Reshaping a nanobody against a bacterial acetyltransferase-related protein

The surface this nanobody covers on its target, a bacterial acetyltransferase-related protein, is a patch of beta strands bordered by loops. The strands present aromatic and other hydrophobic side chains among polar ones, while the loops mix acids and amides with a few nonpolar residues.

Target sequence: MDRIILEIDANIALKQYIISDSEAIFKLIDNDRSHLSQHGDTTAQKYPTLESVRNSIVNPENTSRLRFGIWDRDVFVGTINITPNEDTLENPIAEVGYFLGEDYQGKGYIGKSLERLIQYAFSELNIQMVYATVARGNNRSANVFIRAGFRENNIPDDQRGFYLERN

Starting nanobody: QVQLVESGGGLVQAGGSLRLSCVVSGSTLDGNLLGWYRQAPGKQRELVAAIFLGDKLKYVDSVKGRFTISKDNAKKTVYLQMNSLKPEDTADYFCNLKEIFSGNEQVWGQGTQVTVSS

The predicted pose of the binder on its target:
Amino acid sequence: MDRIILEIDANIALKQYIISDSEAIFKLIDNDRSHLSQHGDTTAQKYPTLESVRNSIVNPENTSRLRFGIWDRDVFVGTINITPNEDTLENPIAEVGYFLGEDYQGKGYIGKSLERLIQYAFSELNIQMVYATVARGNNRSANVFIRAGFRENNIPDDQRGFYLERN
Amino acid sequence: QVQLVESGGGLVQAGGSLRLSCVVSGSTLDGNLLGWYRQAPGKQRELVAAIFLGDKLKYVDSVKGRFTISKDNAKKTVYLQMNSLKPEDTADYFCNLKEIFSGNEQVWGQGTQVTVSS
């Protein structure tokens, strides 16, 4: 199956993970472990070595999950992913998640990437609703989803729930 | 612990009506996906109707115009009003609650049997 590439503009694209990306992915994670762990995110613990990154691409735990590198030209700045929930509902839903390198915060990468990924999910994957869970103290991520038009759903945990329905 | 208890099933003549109820304890209705599923003998469980976030309603084509899903938040109860029943609607009907923001956990009721005689 060919690598999925979702163009955003002349410089920025979402590119599905392939094995040759492993060093760029690991370098970003390894350089930013403290930043990535701030709100209970387990990405840093999940990928302690380059080989763990490679193995996750070759032997993914969830084959329905699509993982995209966010590339600004040849620079890997972060990841955005979508995990379809393919249960018995005819109108499938999907969870979205992302991480962005610390040096690339506040430059619009995630907002643009999220918009493009949602377009792909609704038009190509027939997803009816996308959702995300954000740690209560993670206002930067909450604002990303609010600006993207997600509605907030009250949940009783120390989490905030966001969702966006297909029109 | 979240529990779902269905009731309201029974035997009914074709063309008749039944109202199923599903009482939810240990969770809320808002913020969760709510659904009715059915399973006929020897077949896989299939979706019948659902309430999505924002109270968006979904129905499988075979029941559109005949079945209505609704909820009452004060009573923590999900309903399925089934009108113009057909023999092919005969099945065990199961209530489902999905906590998508809590790891996508599903909870099922034990089911209530609906039998539609011709």
């Amino acid at each position: 199956m060919d690598r999925i590439i979702l163009e955003i503009d002349a410089n920025i694209a979402l590119k599905q993970y392939i094995i040759s990306d492993s060093e760029a992915i690991f370098k970003l994670i390894d350089n930013d472990r403290s930043h990535l762990s701030q709100h209970g995110d387990t990405t840093a613990q999940k990928y302690p070595t380059l080989e763990s990154v490679r193995n996750s691409i070759v032997n993914p735990e969830n084959t329905s999950r699509l993982r995209f590198g966010i590339w600004d030209r040849d620079v890997f700045v972060g990841t955005i992913n979508i995990t379809p929930n393919e249960d018995t509902l005819e109108n499938p839903i999907a969870e979205v998640g992302y991480f962005l390198g610390e040096d690339y915060q506040g430059k619009g990468y995630i907002g643009k990437s999220l918009e493009r990924l949602i377009q792909y999910a609704f038009s190509e994957l027939n997803i009816q609703m996308v959702y995300a869970t954000v740690a209560r103290g993670n206002n930067r991520s909450a604002n990303v989803f609010i600006r993207a038009g997600f509605r907030e759903n009250n949940i009783p945990d120390d989490q905030r729930g966001f969702y966006l329905e297909r029109n | 612990q979240v529990q779902l208890v269905e009731s309201g099933g029974g035997l009914v003549q074709a063309g008749g009506s039944l109202r199923l109820s599903c009482v939810v304890s240990g969770s809320t209705l808002d913020g969760n996906l709510l659904g009715w599923y059915r399973q006929a003998p020897g077949k896989q469980r299939e979706l019948v109707a659902a309430i999505f976030l924002g109270d968006k309603l979904k129905y499988v084509d075979s029941v559109k115009g005949r079945f209505t899903i609704s909820k009452d938040n004060a009573k923590k109860t999900v309903y399925l009003q089934m009108n113009s029943l057909k023999p092919e609607d005969t099945a065990d009907y199961f209530c489902n609650l999905k906590e998508i923001f809590s790891g996508n956990e599903q909870v099922w009721g034990q089911g209530t049997q609906v039998t539609v005689s011709s």

Residues are numbered sequentially along each chain, without an antibody numbering scheme, and CDR1 to CDR3 are the nanobody's variable loops. Each variant makes one swap in the parent sequence, meaning the best design up to that point. All structures and effects on binding are a prediction model's plausible guesses, and none has been measured.

1. F101Y adds a hydroxyl to a CDR3 phenylalanine that rests against target residues Y131, N153, I155, G161 and F162. Modeling suggests that the binder gains affinity, and the variant becomes the parent sequence. The tyrosine keeps those contacts, reaches target A132, and hydrogen bonds to N153 and the backbone of F162. Binder D30 also gains hydrogen bonds to target N153 and the N154 backbone. The hydroxyl probably helps by finding polar partners while preserving the ring's fit.

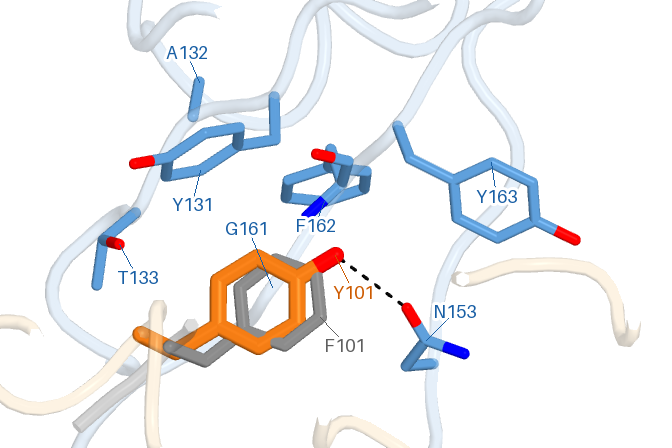
F101Y is shown with target residues including Y131, N153 and F162, with the old side chain gray, the new one orange and the target's residues blue. The close-ups each come from a single predicted structure, whose polar contacts are dashed; a bond that most other predictions lack is treated as absent in the text.

2. G31L puts a branched side chain on a CDR1 glycine that only grazes target N153 and I155. Against the target, this variant is predicted to perform far worse than the parent sequence, and it is dropped. The leucine meets target I155, but binder D30 loses both hydrogen bonds and binder T28 leaves target P156. Glycine's small size or flexibility may be what lets CDR1 settle here.

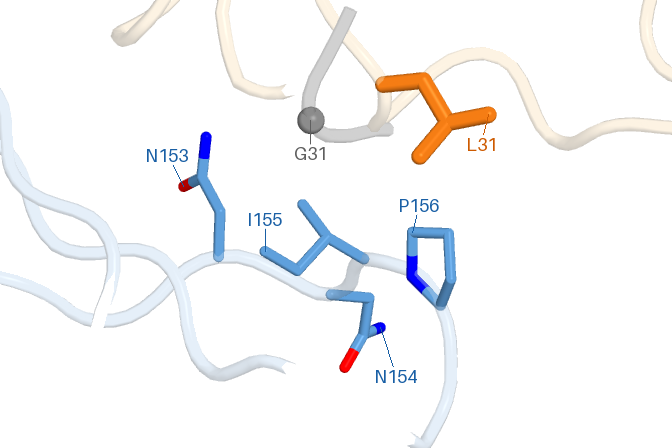
G31L is shown beside target residues N153, N154, I155 and P156.

3. G54W places tryptophan in CDR2, where glycine lightly brushes target Y163 and E165. The prediction flags a possible large loss of affinity, so the glycine stays. The indole lies against target M129, Y163 and E165 and hydrogen bonds to E165, yet binder D30 again loses its bonds. Making room for the ring seems to cost more elsewhere than it earns locally.

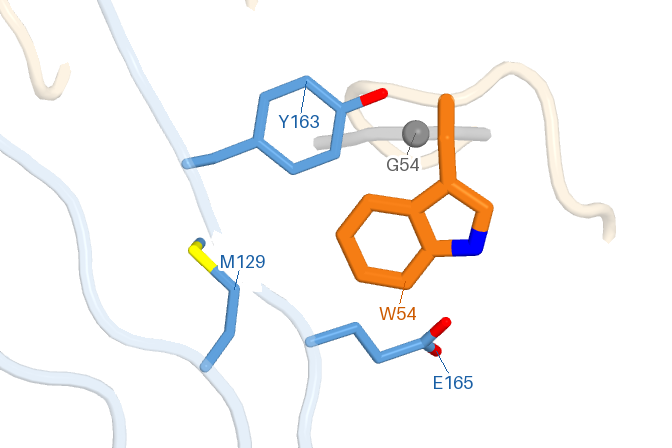
G54W is shown with target residues M129, Y163 and E165.

4. S102K gives a positive charge to a CDR3 position whose serine scarcely reaches target D157. The computed verdict is neutral, and the parent sequence is unchanged. Lysine rests against D157 without forming a salt bridge, and binder L53 and G54 gain backbone hydrogen bonds. These contacts do not explain the lack of benefit.

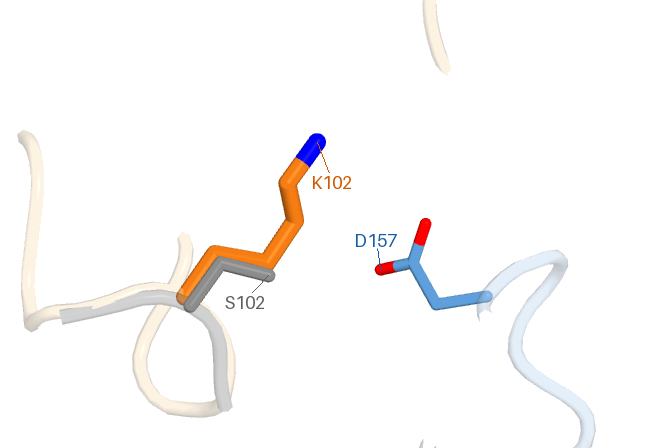
S102K is shown next to target residue D157.

5. I100H swaps the CDR3 isoleucine that leans on target Y131 for histidine. Modeling suggests a large loss of affinity, and isoleucine is kept. The binder can no longer be placed reliably, so there are no new contacts to interpret. A flat, polar imidazole is presumably a poor substitute for a branched hydrocarbon against this tyrosine.

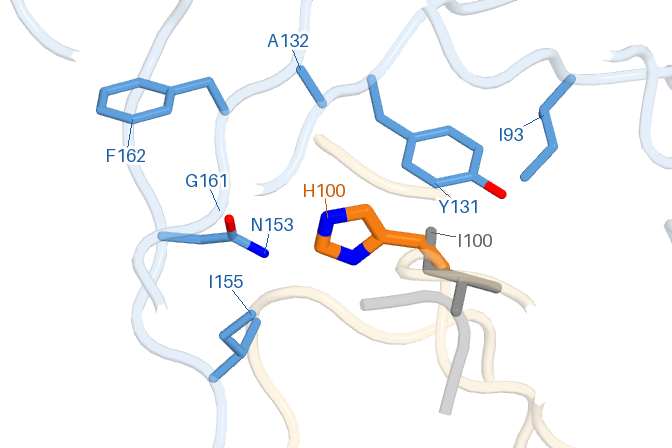
I100H is shown with target residues including I93, Y131 and I155.

6. G54Y returns to the CDR2 glycine that skims target Y163 and E165, this time with tyrosine. The variant is predicted to perform worse than the parent sequence and is set aside. The ring makes only glancing contact with target N153 and Y163, and binder D30 loses its hydrogen bonds. Both aromatic swaps at 54 share that loss, suggesting that bulk here disturbs the seating of CDR1.

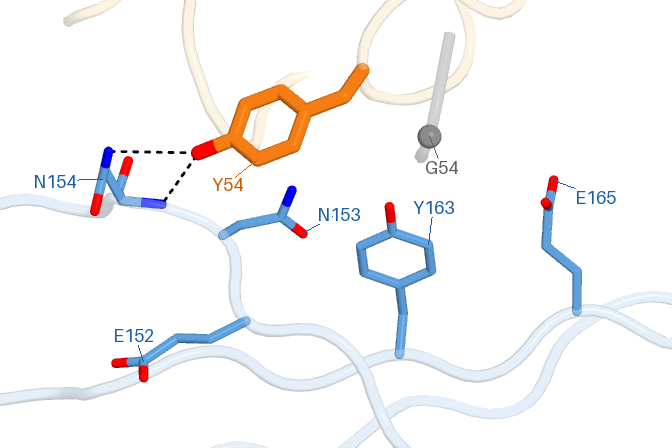
G54Y is shown with target residues including N153, Y163 and E165.

7. Y101K puts lysine in place of the CDR3 tyrosine, which nestles among target Y131, A132, I155 and G161 and hydrogen bonds to N153 and the F162 backbone. The swap is flagged for a possible steep drop in predicted affinity and is not kept. No dependable binding arrangement emerges. A flexible, charged chain probably cannot reproduce the ring's broad packing or the placement of its hydroxyl.

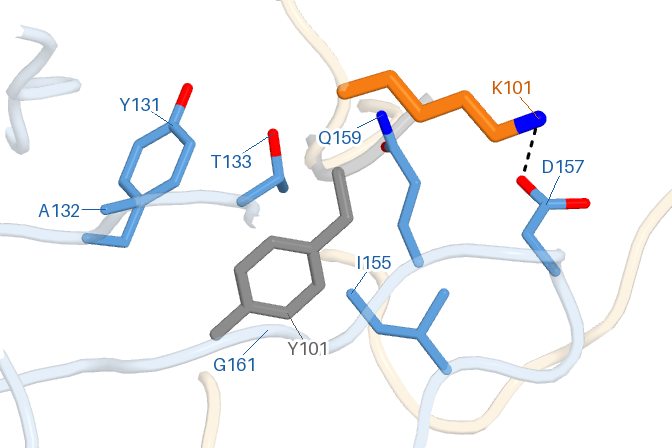
Y101K is shown with target residues including Y131, I155 and D157.

8. F52L trades a CDR2 phenylalanine, in contact with target N91 and I93, for the smaller leucine. The computed verdict is a gain, and the swap joins F101Y in the parent sequence. Leucine touches target D87 and L89, while binder L33 reaches target D87 and binder L47 reaches target T88. Removing the rigid ring may let this target loop fit more comfortably against the nanobody.

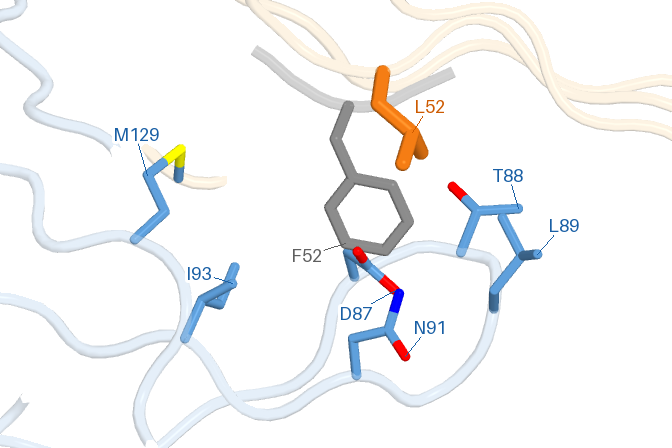
F52L is shown with target residues including D87, L89, N91 and I93.

9. S102R introduces arginine at the CDR3 serine, which now just skirts target Q159. Modeling suggests that the binder loses affinity, so serine remains. Arginine forms a salt bridge with target D157, but binder D30 loses its hold on target N153 and N154. Taken with the neutral lysine variant, this suggests that reaching D157 offers little and can come at the expense of more useful contacts.

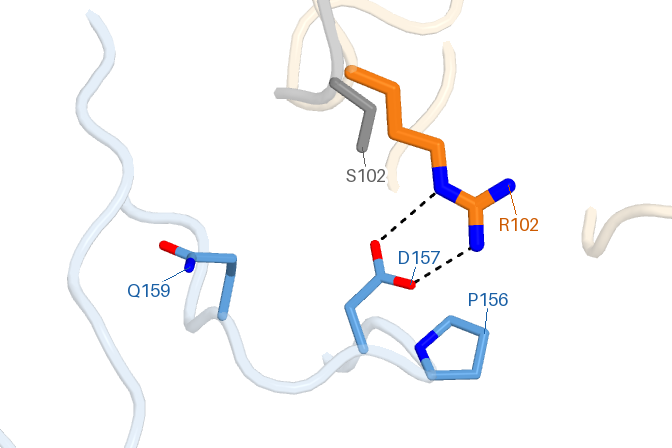
S102R is shown beside target residues P156, D157 and Q159.

10. A50E extends a CDR2 alanine that touches target T88 into a glutamate. This variant is predicted to outperform the parent sequence and takes its place. Glutamate lies along target T88 and L89 and hydrogen bonds to the L89 backbone. Binder L53 also gains contact with target Y131 and a backbone hydrogen bond to target N153, though binder L52 leaves L89. A carboxylate is a good acceptor for a backbone NH, so it plausibly anchors the loop.

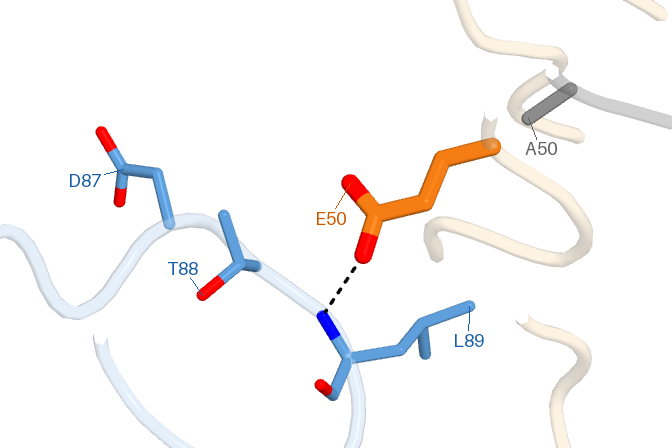
A50E is shown with target residues D87, T88 and L89.

11. Y101N substitutes a small amide for the CDR3 tyrosine, whose contacts now span target Y131, A132, T133, N153, I155, G161 and F162. The prediction flags a possible large affinity loss, and tyrosine stays. As with lysine, the binder's placement becomes uncertain. Asparagine can hydrogen bond, but it is probably too short to fill the site or reach the same partners.

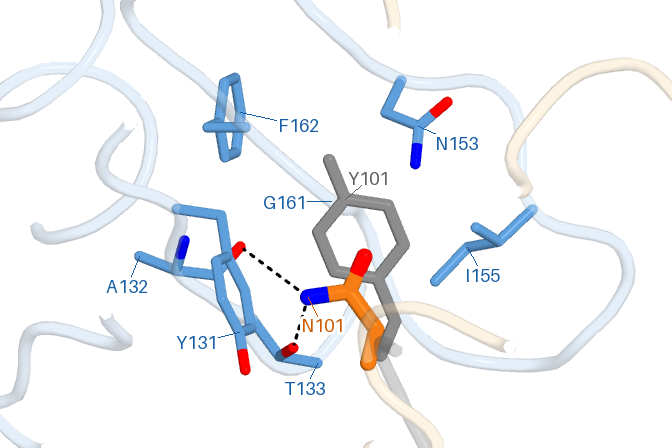
Y101N is shown with target residues including Y131, T133, N153 and F162.

12. L52F restores the original CDR2 phenylalanine where leucine now sits against target M129. The computed verdict is a large loss, so leucine is retained. The ring also touches M129, but the binder shifts: its E50 loses the bond to the target L89 backbone, its L47 leaves target T88 and L89, and its D55 approaches the like-charged target E165. Leucine is thus favored with either alanine or glutamate at 50, probably because it is easier to accommodate.

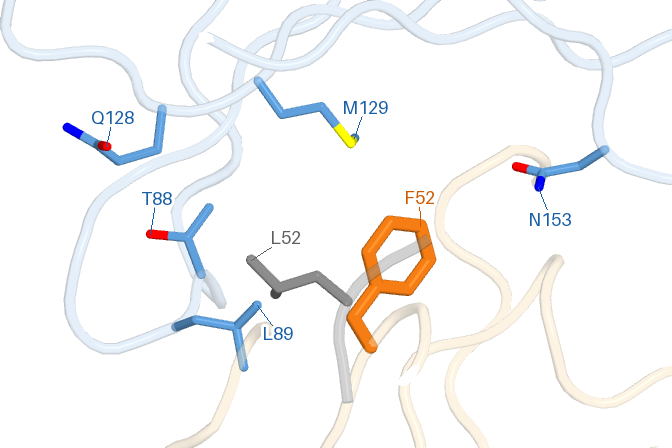
L52F is shown with target residues including T88, L89 and M129.

13. L33F enlarges a CDR1 leucine that makes only faint contact with target T88 and I93. Modeling suggests a sharp fall in affinity, and the swap is discarded. Phenylalanine presses against target T88, N91 and I93, and binder E50 and K58 find new hydrogen bonds. However, binder L47 loses target T88 and L89, and E50 also leaves T88. The added bulk appears to force a less favorable grip on the loop.

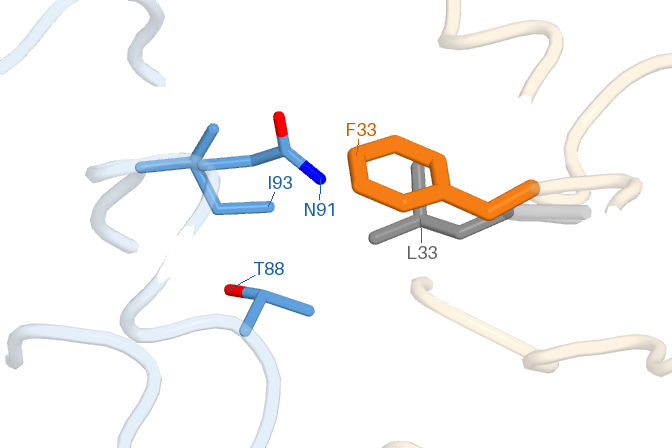
L33F is shown with target residues T88, N91 and I93.

14. E50D shortens the CDR2 glutamate that contacts target T88 and L89 and bonds to the L89 backbone. The variant is expected to bind less well than the parent sequence, which stands. Aspartate hydrogen bonds to target N91 instead, and binder L47 separates from target T88 and L89. Since the charge is unchanged, the likely difference is reach.

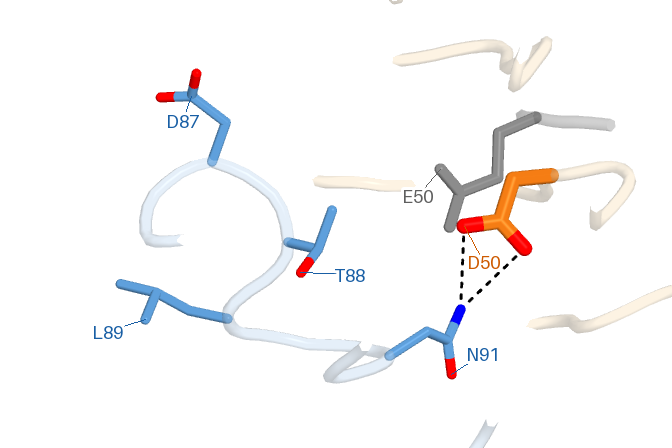
E50D is shown with target residues D87, T88, L89 and N91.

15. D30Y puts tyrosine in place of the CDR1 aspartate that hydrogen bonds to target N153 and the N154 backbone. The prediction flags a possible large loss of affinity, and aspartate is kept. The ring rests on N154 but makes neither bond, and binder L47 and E50 lose packing against the target loop around T88. This spot seems to need a compact hydrogen bond acceptor more than extra surface.

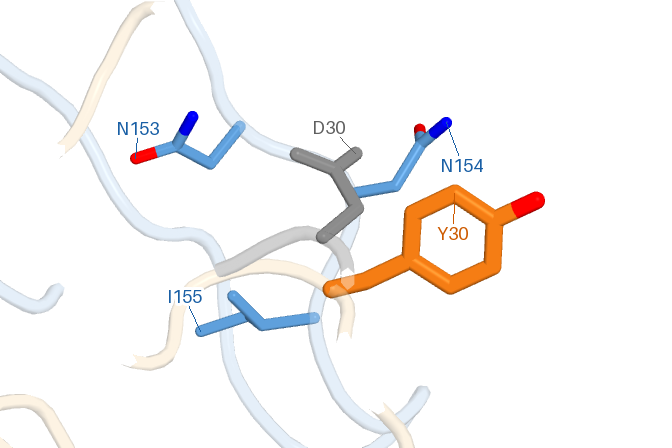
D30Y is shown beside target residues N153, N154 and I155.

The best design overall is variant 10, which carries A50E, F52L and F101Y. It is predicted to bind far better than the starting nanobody, and its interface is modeled with confidence.

Final nanobody: QVQLVESGGGLVQAGGSLRLSCVVSGSTLDGNLLGWYRQAPGKQRELVAEILLGDKLKYVDSVKGRFTISKDNAKKTVYLQMNSLKPEDTADYFCNLKEIYSGNEQVWGQGTQVTVSS

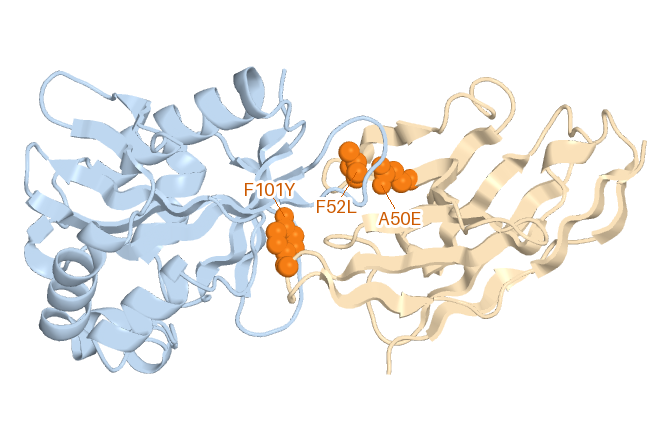
The whole final complex is shown with the target pale blue, the binder pale orange and the side chains changed by A50E, F52L and F101Y as orange spheres.

On the target's strands, the predictions favor hydrophobic packing combined with well-placed hydrogen bonds. Binder position 101 does best with tyrosine, whose ring fits among target Y131, I155 and G161 while it bonds to N153 and the F162 backbone. Binder I100 supplies an aliphatic contact with target I93 and Y131. Binder L52 covers target M129, as does binder L53, which also meets target Y131 and Y163.

At the target's loops, the predictions favor acidic side chains of suitable length: aspartate at binder position 30 for target N153 and N154, and glutamate at 50 for the target L89 backbone. Binder L47 rests on target T88 and L89, and binder K58 and K64 form salt bridges with target E90, though no swap tests these residues or L53.

The predictions argue against lysine or asparagine at binder position 101, histidine at 100, large replacements for the glycines at 31 and 54, and aromatic rings at 30, 33 or 52. Positive charge at 102 brings no predicted benefit. Above all, they discourage gaining a local contact at the price of the binder's existing hold on either target loop.